# Side-chain swaps in an antibody Fv against a Treponema PIN domain nuclease

Target, a PIN domain nuclease from Treponema sp.: MIFVLDASAAFEVAFNRPRADKYRTLLMEADKIIAPHFYINEVSNVLSKYVRGGYINEQNAQLTLALMLQYVDEYEDSGENAVESLHEAIHLNHPAYDMYYFTLARRNAATLLTEDTALAQLAKEQGVFLA

Starting Fv, each chain numbered sequentially (H: heavy, L: light; target residues carry no prefix): VH: EVQLQQSGPELVQPGASVKISCKTSGYILFIFYMHWVKQSHGKSLEWIGGIDRQDGETSYKQSFKDKATLTVDKSSSTAYMELNSLTSEDSAVYYCATYFYEYWGQGTLVTVSA VL: DILLTQSPAILSVSPGERVSFSCRASQSIDDDLHWFQQRINGSPRLLIEYASKSLSGIPSRFSGSGSGTDFTLTINSVESEDIADYYCQQSRQLPVTFGSGTKLEIK

The two are predicted to dock like this:
Amino acid sequence: MIFVLDASAAFEVAFNRPRADKYRTLLMEADKIIAPHFYINEVSNVLSKYVRGGYINEQNAQLTLALMLQYVDEYEDSGENAVESLHEAIHLNHPAYDMYYFTLARRNAATLLTEDTALAQLAKEQGVFLA
Amino acid sequence: EVQLQQSGPELVQPGASVKISCKTSGYILFIFYMHWVKQSHGKSLEWIGGIDRQDGETSYKQSFKDKATLTVDKSSSTAYMELNSLTSEDSAVYYCATYFYEYWGQGTLVTVSA
Amino acid sequence: DILLTQSPAILSVSPGERVSFSCRASQSIDDDLHWFQQRINGSPRLLIEYASKSLSGIPSRFSGSGSGTDFTLTINSVESEDIADYYCQQSRQLPVTFGSGTKLEIK
Repeated sequence: MIFVLDASAAFEVAFNRPRADKYRTLLMEADKIIAPHFYINEVSNVLSKYVRGGYINEQNAQLTLALMLQYVDEYEDSGENAVESLHEAIHLNHPAYDMYYFTLARRNAATLLTEDTALAQLAKEQGVFLA
Repeated sequence: EVQLQQSGPELVQPGASVKISCKTSGYILFIFYMHWVKQSHGKSLEWIGGIDRQDGETSYKQSFKDKATLTVDKSSSTAYMELNSLTSEDSAVYYCATYFYEYWGQGTLVTVSA
Repeated sequence: DILLTQSPAILSVSPGERVSFSCRASQSIDDDLHWFQQRINGSPRLLIEYASKSLSGIPSRFSGSGSGTDFTLTINSVESEDIADYYCQQSRQLPVTFGSGTKLEIK
């Protein structure tokens, strides 16, 4: 089974948040885990907020970044689904950066892993597989 | 489930020291930071500092740098806060919390007798 | 240090009413604002993180909004179990700071 990993779900695993066990089990059973390159940007941004807020120190943030990048087996070039993602963002009235995850999942018949309730609801309505 | 169990209430004399413990139980794979928070009666919450449970690195609010000392014992999953040179202004409930503040200890009442 | 100003100090409402809590930051903190509930004799409980993200298990009647300097916690329909003090907290920079709190009372 192919999964598209959203940063929000990855943070559940990395920081053992309440739903970590759900995603950890799914990631262990996956045939392939994919994400758009934007995943890297999101992970970095969130970790920077965690350091500035005193949740983790910089060394731990760097180690966690390396770990979270290893969750993904293959990063997909956002240029390849950019037109489709822009179209869906306009049509579905949703931020374009989320549409890169959405369209990647649809293109690969993959299951989307996300804690973003708006994205999850949209995926359900549009027939994109959710975990 | 994650639980934080703090040591019991303390009644102490001015000038004394007290050491409060916070033991973590449950599944805690990546909880690196423990925060300590003071709440005086009828007042808001005040961050004292935090400690990285893995390497012992600390951060303190400036006003607490000479008042509080944070330490950890990795082998027992227990964090400690020592308060020195106690005065009546140190009478408060003290909490430990996980680094996202999603789990809190039950609080430790410290009363400094007049 | 970033100052968080909560207003009013006390909110007194009837069961079923909609209530809003205000938190204002002394400088922009983007969405690094969190809301806590503390019932009498209880520990603080995280309700909302990053301005608008509800934690798992928080009743849907609680919601948060705002960014920058002005933030709002809303309870759509107040229940008696919601009697508590409510605090905002910022994580934009150290030291972590909390607002002075707003007490919710039921008439």

All structures and outcomes below were computed, and none was measured.

(1) Consider H:Ile28→Tyr with H:Phe100→Gln. Relative to the parent sequence, here the starting Fv, predicted affinity was essentially unchanged. In CDR-H3, H:Phe100 had rested against target residues Phe15, Arg17, Tyr50 and Tyr55. Glutamine gave up Phe15 but hydrogen-bonded to Arg17 and Tyr50, while H:Tyr28 only grazed Asn16. The new bonds may have offset the losses, which included the contacts of H:Tyr101 and L:His34 with Tyr55. Neither swap was kept.

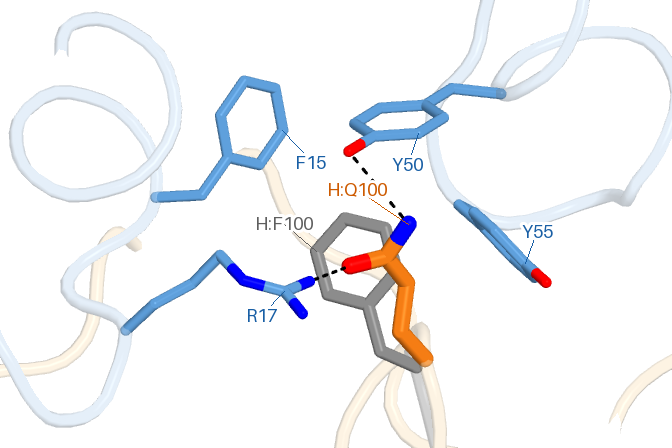
H:Phe100→Gln, with the old side chain gray, the new one orange, and target Phe15, Arg17, Tyr50 and Tyr55 blue. Dashes in these pictures mark polar contacts in a single prediction; the text goes by what most predictions agree on, which may be fewer bonds.

(2) With L:Leu94→Asn and L:Val96→Glu in place, the binder was predicted to fall far short of the parent sequence, which was retained. These nonpolar CDR-L3 residues had lain against Gly54 and at the edge of Gly53, respectively. The variant could not be placed reliably on the target. Glycines allow a close approach, and polar or charged groups may have been costly to bury there.

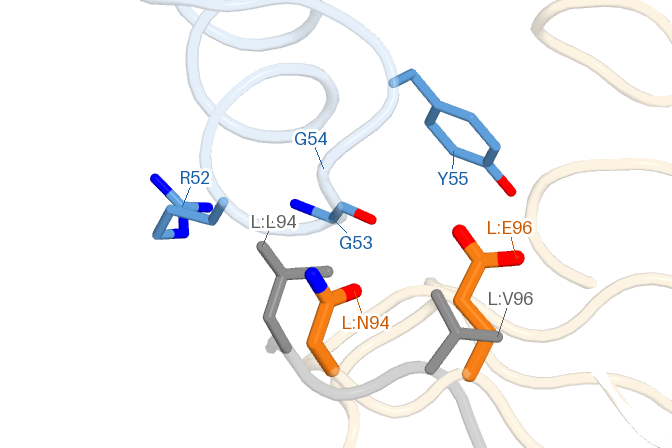
L:Leu94→Asn and L:Val96→Glu beside target Arg52, Gly53, Gly54 and Tyr55.

(3) For H:Tyr33→Thr with H:Tyr99→Glu, the predicted outcome was a large gain of affinity. In CDR-H1, H:Tyr33 had covered Gly54, Tyr55 and Ile56, whereas threonine hydrogen-bonded to the Tyr55 backbone. H:Glu99 kept the former ring's contact with Tyr55 but released Phe15 and Ile56. Removing two bulky rings perhaps let this target loop seat better, although the two contributions could not be separated. The variant became the parent sequence.

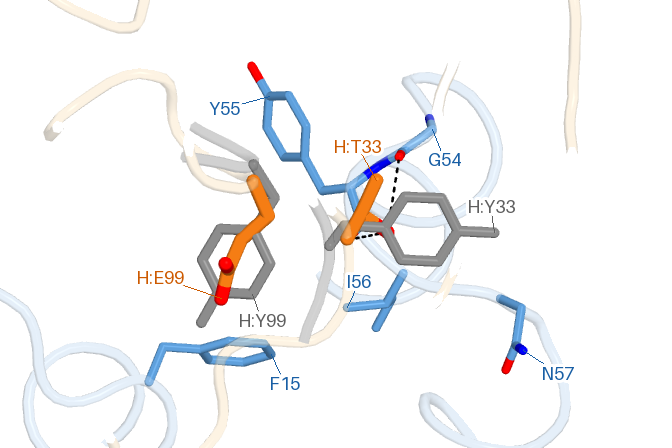
H:Tyr33→Thr and H:Tyr99→Glu with target Phe15, Gly54, Tyr55 and Ile56.

(4) Benchmarked against the parent sequence, the variant with H:Thr33→Asn and L:Ser91→Asp ranked far lower for predicted binding and was dropped. Asparagine still bonded to the target backbone, and aspartate, like serine, bonded to Tyr55. However, H:Phe32 lost Asn60 and H:Tyr101 lost Tyr55. The cost of enclosing a carboxylate beside that ring may have outweighed the surviving bonds.

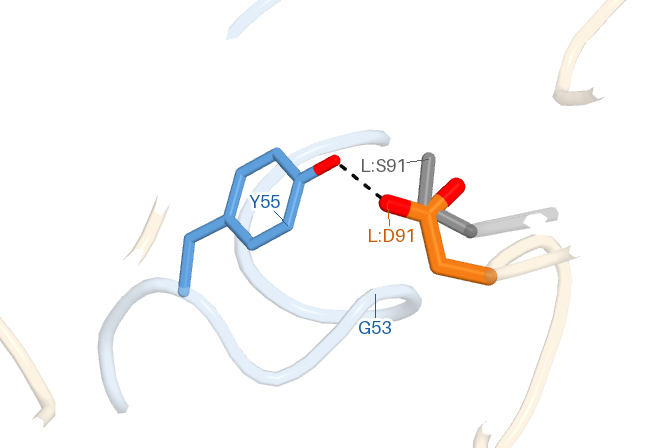
L:Ser91→Asp near target Gly53 and Tyr55.

(5) Together, H:Thr33→Ile, H:Asp52→Asn, H:Glu57→Lys and L:Ser91→Ala made the binder far inferior to the parent sequence in predicted binding. Isoleucine and alanine still touched Tyr55 but lacked the hydroxyls that had bonded to it. In CDR-H2, both swapped positions lost their hydrogen bonds to Asn57, and elsewhere the salt bridge from L:Asp32 to Lys49 disappeared. The accumulated polar losses probably explained the decline, and the swaps were discarded.

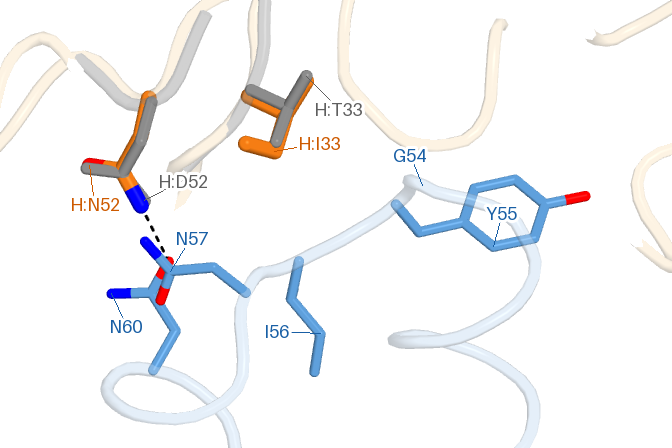
H:Thr33→Ile and H:Asp52→Asn with target Tyr55, Ile56, Asn57 and Asn60.

(6) Consider H:Phe30→Val, H:Thr33→His, H:Asp55→Tyr and H:Tyr101→Met. Predicted affinity was lowered, so the parent sequence stood. Valine no longer reached Ala14 and Leu67, nor methionine Tyr55. Histidine moved the backbone bond from Tyr55 to Gly54, and H:Tyr55 traded a hydrogen bond to Asn57 for contact with Gln59 and Asn60. The new contacts apparently did not repay the lost ones.

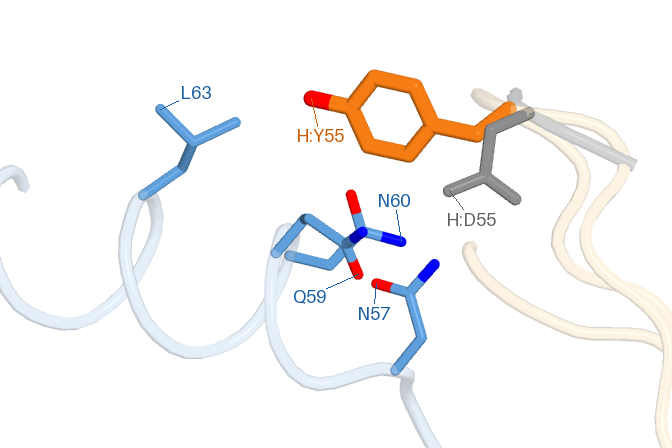
H:Asp55→Tyr beside target Asn57, Gln59, Asn60 and Leu63.

(7) With H:Phe30→Tyr and H:Phe32→Asp in place, the binder was expected to underperform the parent sequence by a wide margin, and it was set aside. H:Phe30 had touched Ala14 and Leu67, and H:Phe32 had met Phe15, Ile56 and Asn60. No dependable arrangement emerged for the variant, but a charge facing this largely nonpolar patch was a plausible liability.

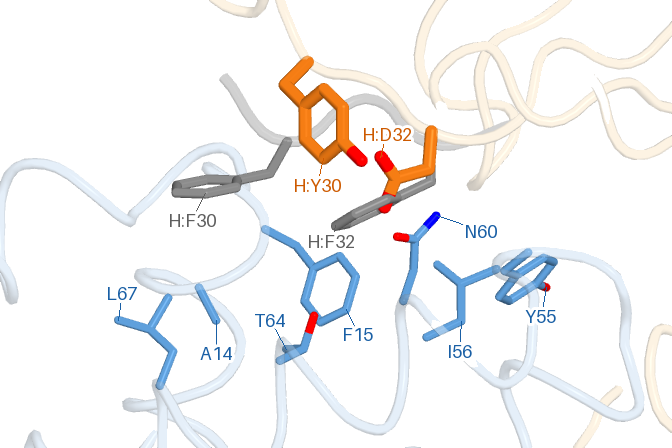
H:Phe30→Tyr and H:Phe32→Asp, overlaid on the earlier pose, with target Ala14, Phe15, Ile56, Asn60 and Leu67.

(8) For H:Phe32→Gly with L:Ser91→Thr, the prediction was little change in affinity. Glycine only brushed Tyr55 and Ile56, but H:Leu29 and H:Ile31 took over the ring's contacts with Phe15 and Asn60, which suggested that CDR-H1 could compensate for a missing side chain. Threonine preserved the serine's hydroxyl and its bond to Tyr55. The parent sequence was left unchanged.

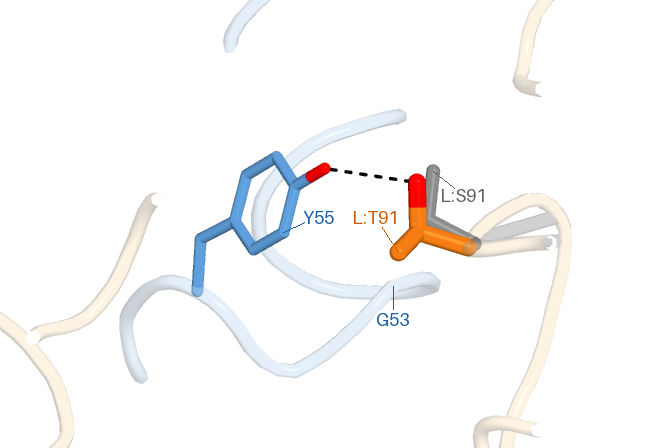
L:Ser91→Thr near target Gly53 and Tyr55.

(9) Benchmarked against the parent sequence, the variant with L:Asp32→Glu and L:Glu49→Gln ranked about equally for predicted binding and was not adopted. The longer acid in CDR-L1 touched Lys49 without the former salt bridge, and the neutral amide in the framework gave up the bridge to Arg17. These ion pairs perhaps contributed little, as is common where water competes for the charges.

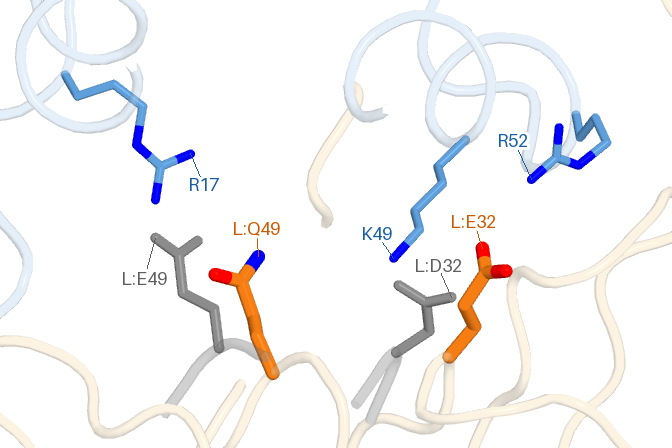
L:Asp32→Glu and L:Glu49→Gln with target Arg17, Lys49 and Arg52.

(10) In terms of modelled binding, H:Tyr101→Met and L:Leu94→Asn left the binder far inferior to the parent sequence, and both were rejected. Methionine lost the contact with Tyr55. L:Leu94 had fitted against Gly54 and shared a main-chain hydrogen bond with Arg52, whereas asparagine merely skimmed that stretch. H:Glu102 also lost its salt bridge to Arg17. Both chains thus seemed to loosen around the same target loop.

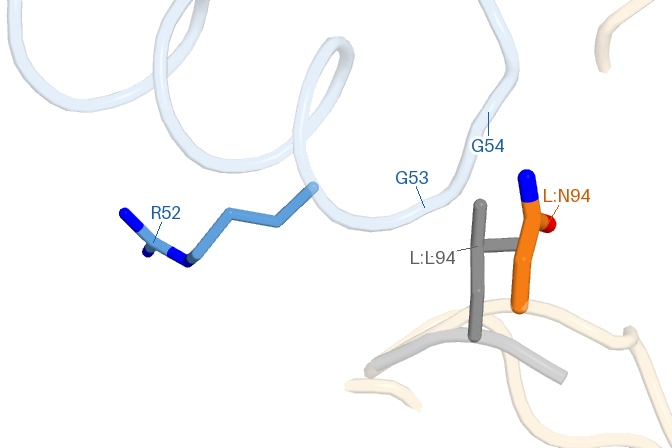
L:Leu94→Asn beside target Arg52, Gly53 and Gly54.

(11) Consider H:Phe30→Tyr, H:Phe32→Leu, L:Tyr50→Val and L:Ser91→Leu. Relative to the parent sequence, predicted affinity was sharply lowered, and none was kept. The swaps altered both CDR-H1 rings around Ala14 and Phe15, removed a CDR-L2 ring lying on Lys49, and deleted a hydroxyl bonded to Tyr55. The modelled complex was too uncertain to show new contacts or single out a cause.

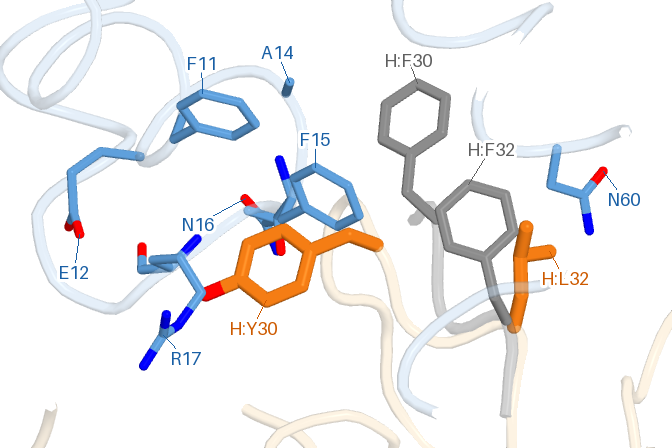
H:Phe32→Leu and H:Phe30→Tyr, overlaid on the earlier pose, with target Ala14, Phe15, Asn16 and Asn60.

(12) With H:His35→Met and L:Ser56→Asn in place, the binder was predicted roughly to match the parent sequence, which stayed. Methionine lay against Tyr55, which histidine had scarcely reached, and asparagine exchanged contact with Pro18 for a hydrogen bond to Arg19. Loss of the bond between L:Ser91 and Tyr55 may have cancelled any benefit.

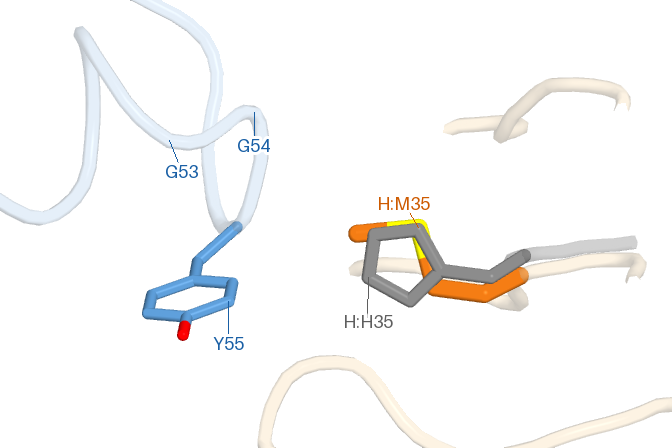
H:His35→Met near target Gly53, Gly54 and Tyr55.

(13) For H:Asp52→Ser with H:Glu102→Asp, the predicted outcome was a gain of affinity, and the variant became the parent sequence. Serine gave up hydrogen bonds to Asn57 and Asn60. The shorter CDR-H3 acid kept its salt bridge to Arg17 but no longer leaned on that residue or Pro18. Since contacts were only lost, they did not explain the gain.

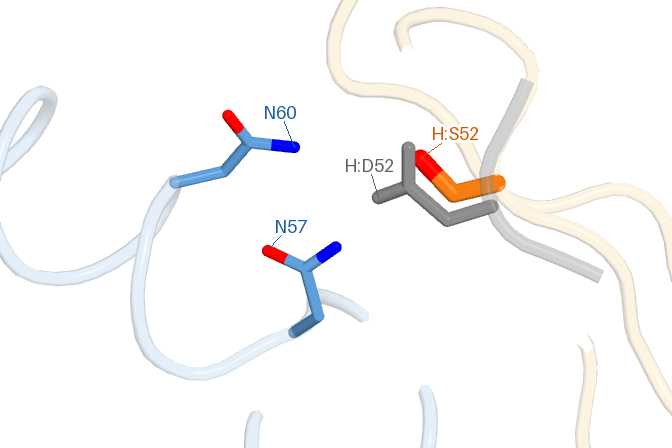
H:Asp52→Ser beside target Asn57 and Asn60.

(14) Set against the parent sequence, the variant with L:Asp32→Tyr and L:Gln93→Lys ranked far lower for predicted binding and was abandoned. The aspartate had paired with Lys49, and the glutamine had sat at the fringe of Arg52. No trustworthy placement was found, but removing an acid while adding bulk and positive charge probably suited this basic patch poorly.

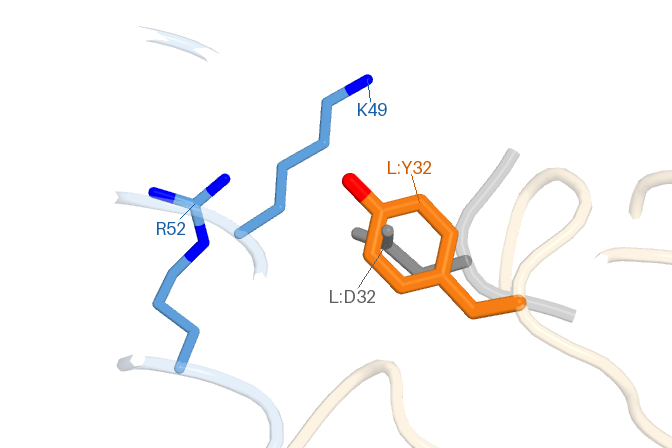
L:Asp32→Tyr with target Lys49 and Arg52.

(15) In terms of expected binding, H:Leu29→Ile and H:Tyr103→Phe put the binder about on par with the parent sequence. Isoleucine kept the leucine's nonpolar contact with Phe15 while losing Asn16, and neither ring at H:103 engaged the target consistently. These conservative swaps were not carried forward.

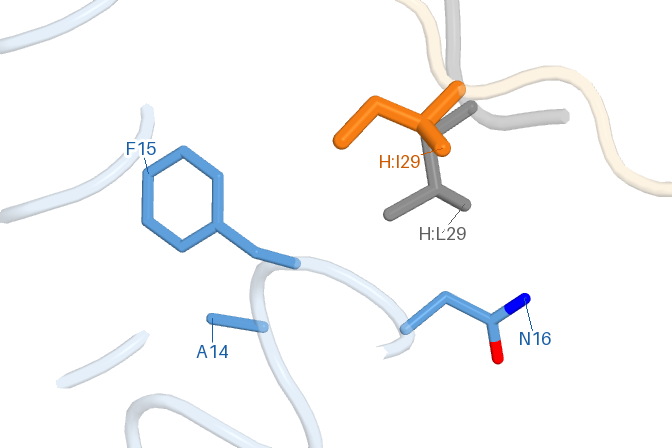
H:Leu29→Ile near target Ala14, Phe15 and Asn16.

(16) Consider H:Phe30→Ser, H:Phe32→Gly, L:Asp32→Glu and L:Val96→Thr. Predicted affinity was raised, and all four entered the parent sequence. H:Phe30 by then had no lasting target contact, and serine made none. Glycine surrendered contact with Phe15, but neighboring H:Thr33 gained a main-chain bond to Tyr55, as in variant 8. L:Glu32 again touched Lys49 without a salt bridge, and L:Thr96 lost a marginal contact with Gly53. A more pliable CDR-H1 may have helped, although the glycine had brought no net gain in variant 8 and could not be credited alone.

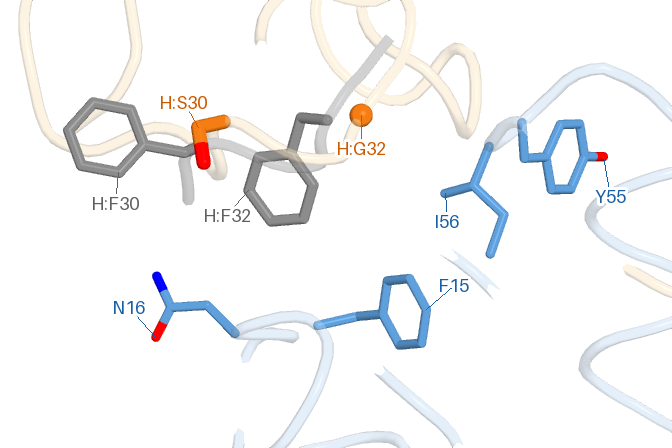
H:Phe32→Gly and H:Phe30→Ser with target Phe15, Asn16, Tyr55 and Ile56.

(17) With H:Ile31→Gln and L:Ser91→Gln in place, the binder was predicted to trail far behind the parent sequence, and it was discarded. H:Ile31 had contacted Phe15 and Asn60, with a backbone hydrogen bond to the latter, whereas glutamine hardly reached Asn60. L:Gln91 still touched Tyr55 but no longer bonded to it. H:Tyr27, H:Tyr101 and L:Asp31 lost contacts too, suggesting that the longer side chains disturbed the wider fit.

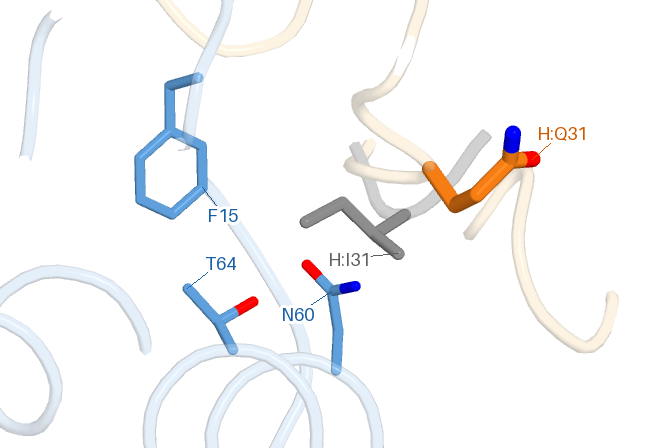
H:Ile31→Gln beside target Phe15, Asn60 and Thr64.

The best design overall was variant 16, which also carried the swaps of variants 3 and 13 and was predicted to bind far better than the starting Fv. Its sequence was: VH: EVQLQQSGPELVQPGASVKISCKTSGYILSIGTMHWVKQSHGKSLEWIGGISRQDGETSYKQSFKDKATLTVDKSSSTAYMELNSLTSEDSAVYYCATEFYDYWGQGTLVTVSA VL: DILLTQSPAILSVSPGERVSFSCRASQSIDDELHWFQQRINGSPRLLIEYASKSLSGIPSRFSGSGSGTDFTLTINSVESEDIADYYCQQSRQLPTTFGSGTKLEIK

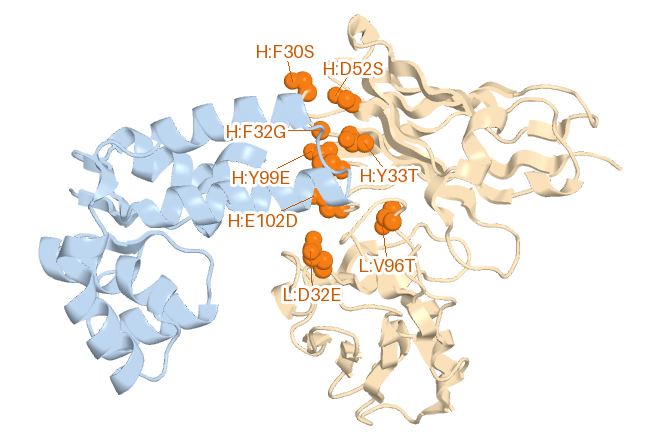
The final complex, with the target pale blue, the binder pale orange, and side chains that differ from the start as orange spheres.

The predictions favored a binder that surrounded target Tyr55 and its loop. Small hydroxyl side chains served at H:33 (threonine) and L:91 (serine, with threonine tolerated), supported by L:His34, H:Glu99, the rings of H:Phe100 and H:Tyr101, and nonpolar L:Leu94 over Gly53 and Gly54. Aliphatic residues at H:29 and H:31 covered Phe15, so H:30 and H:32 could be small. At the margins, H:Asp55 and H:Glu57 bonded to Asn57, and light-chain acids faced Lys49 and Arg17, although not every salt bridge was needed.

The predictions disfavored variants with acidic, large or nonpolar side chains at L:91, asparagine at L:94, methionine at H:101, glutamine or aspartate in the CDR-H1 positions facing Phe15, or added bulk and positive charge near Lys49 and Arg52. Every variant that replaced H:Thr33 also fared worse. Because the swaps always came in groups, each preference remained an inference from combinations.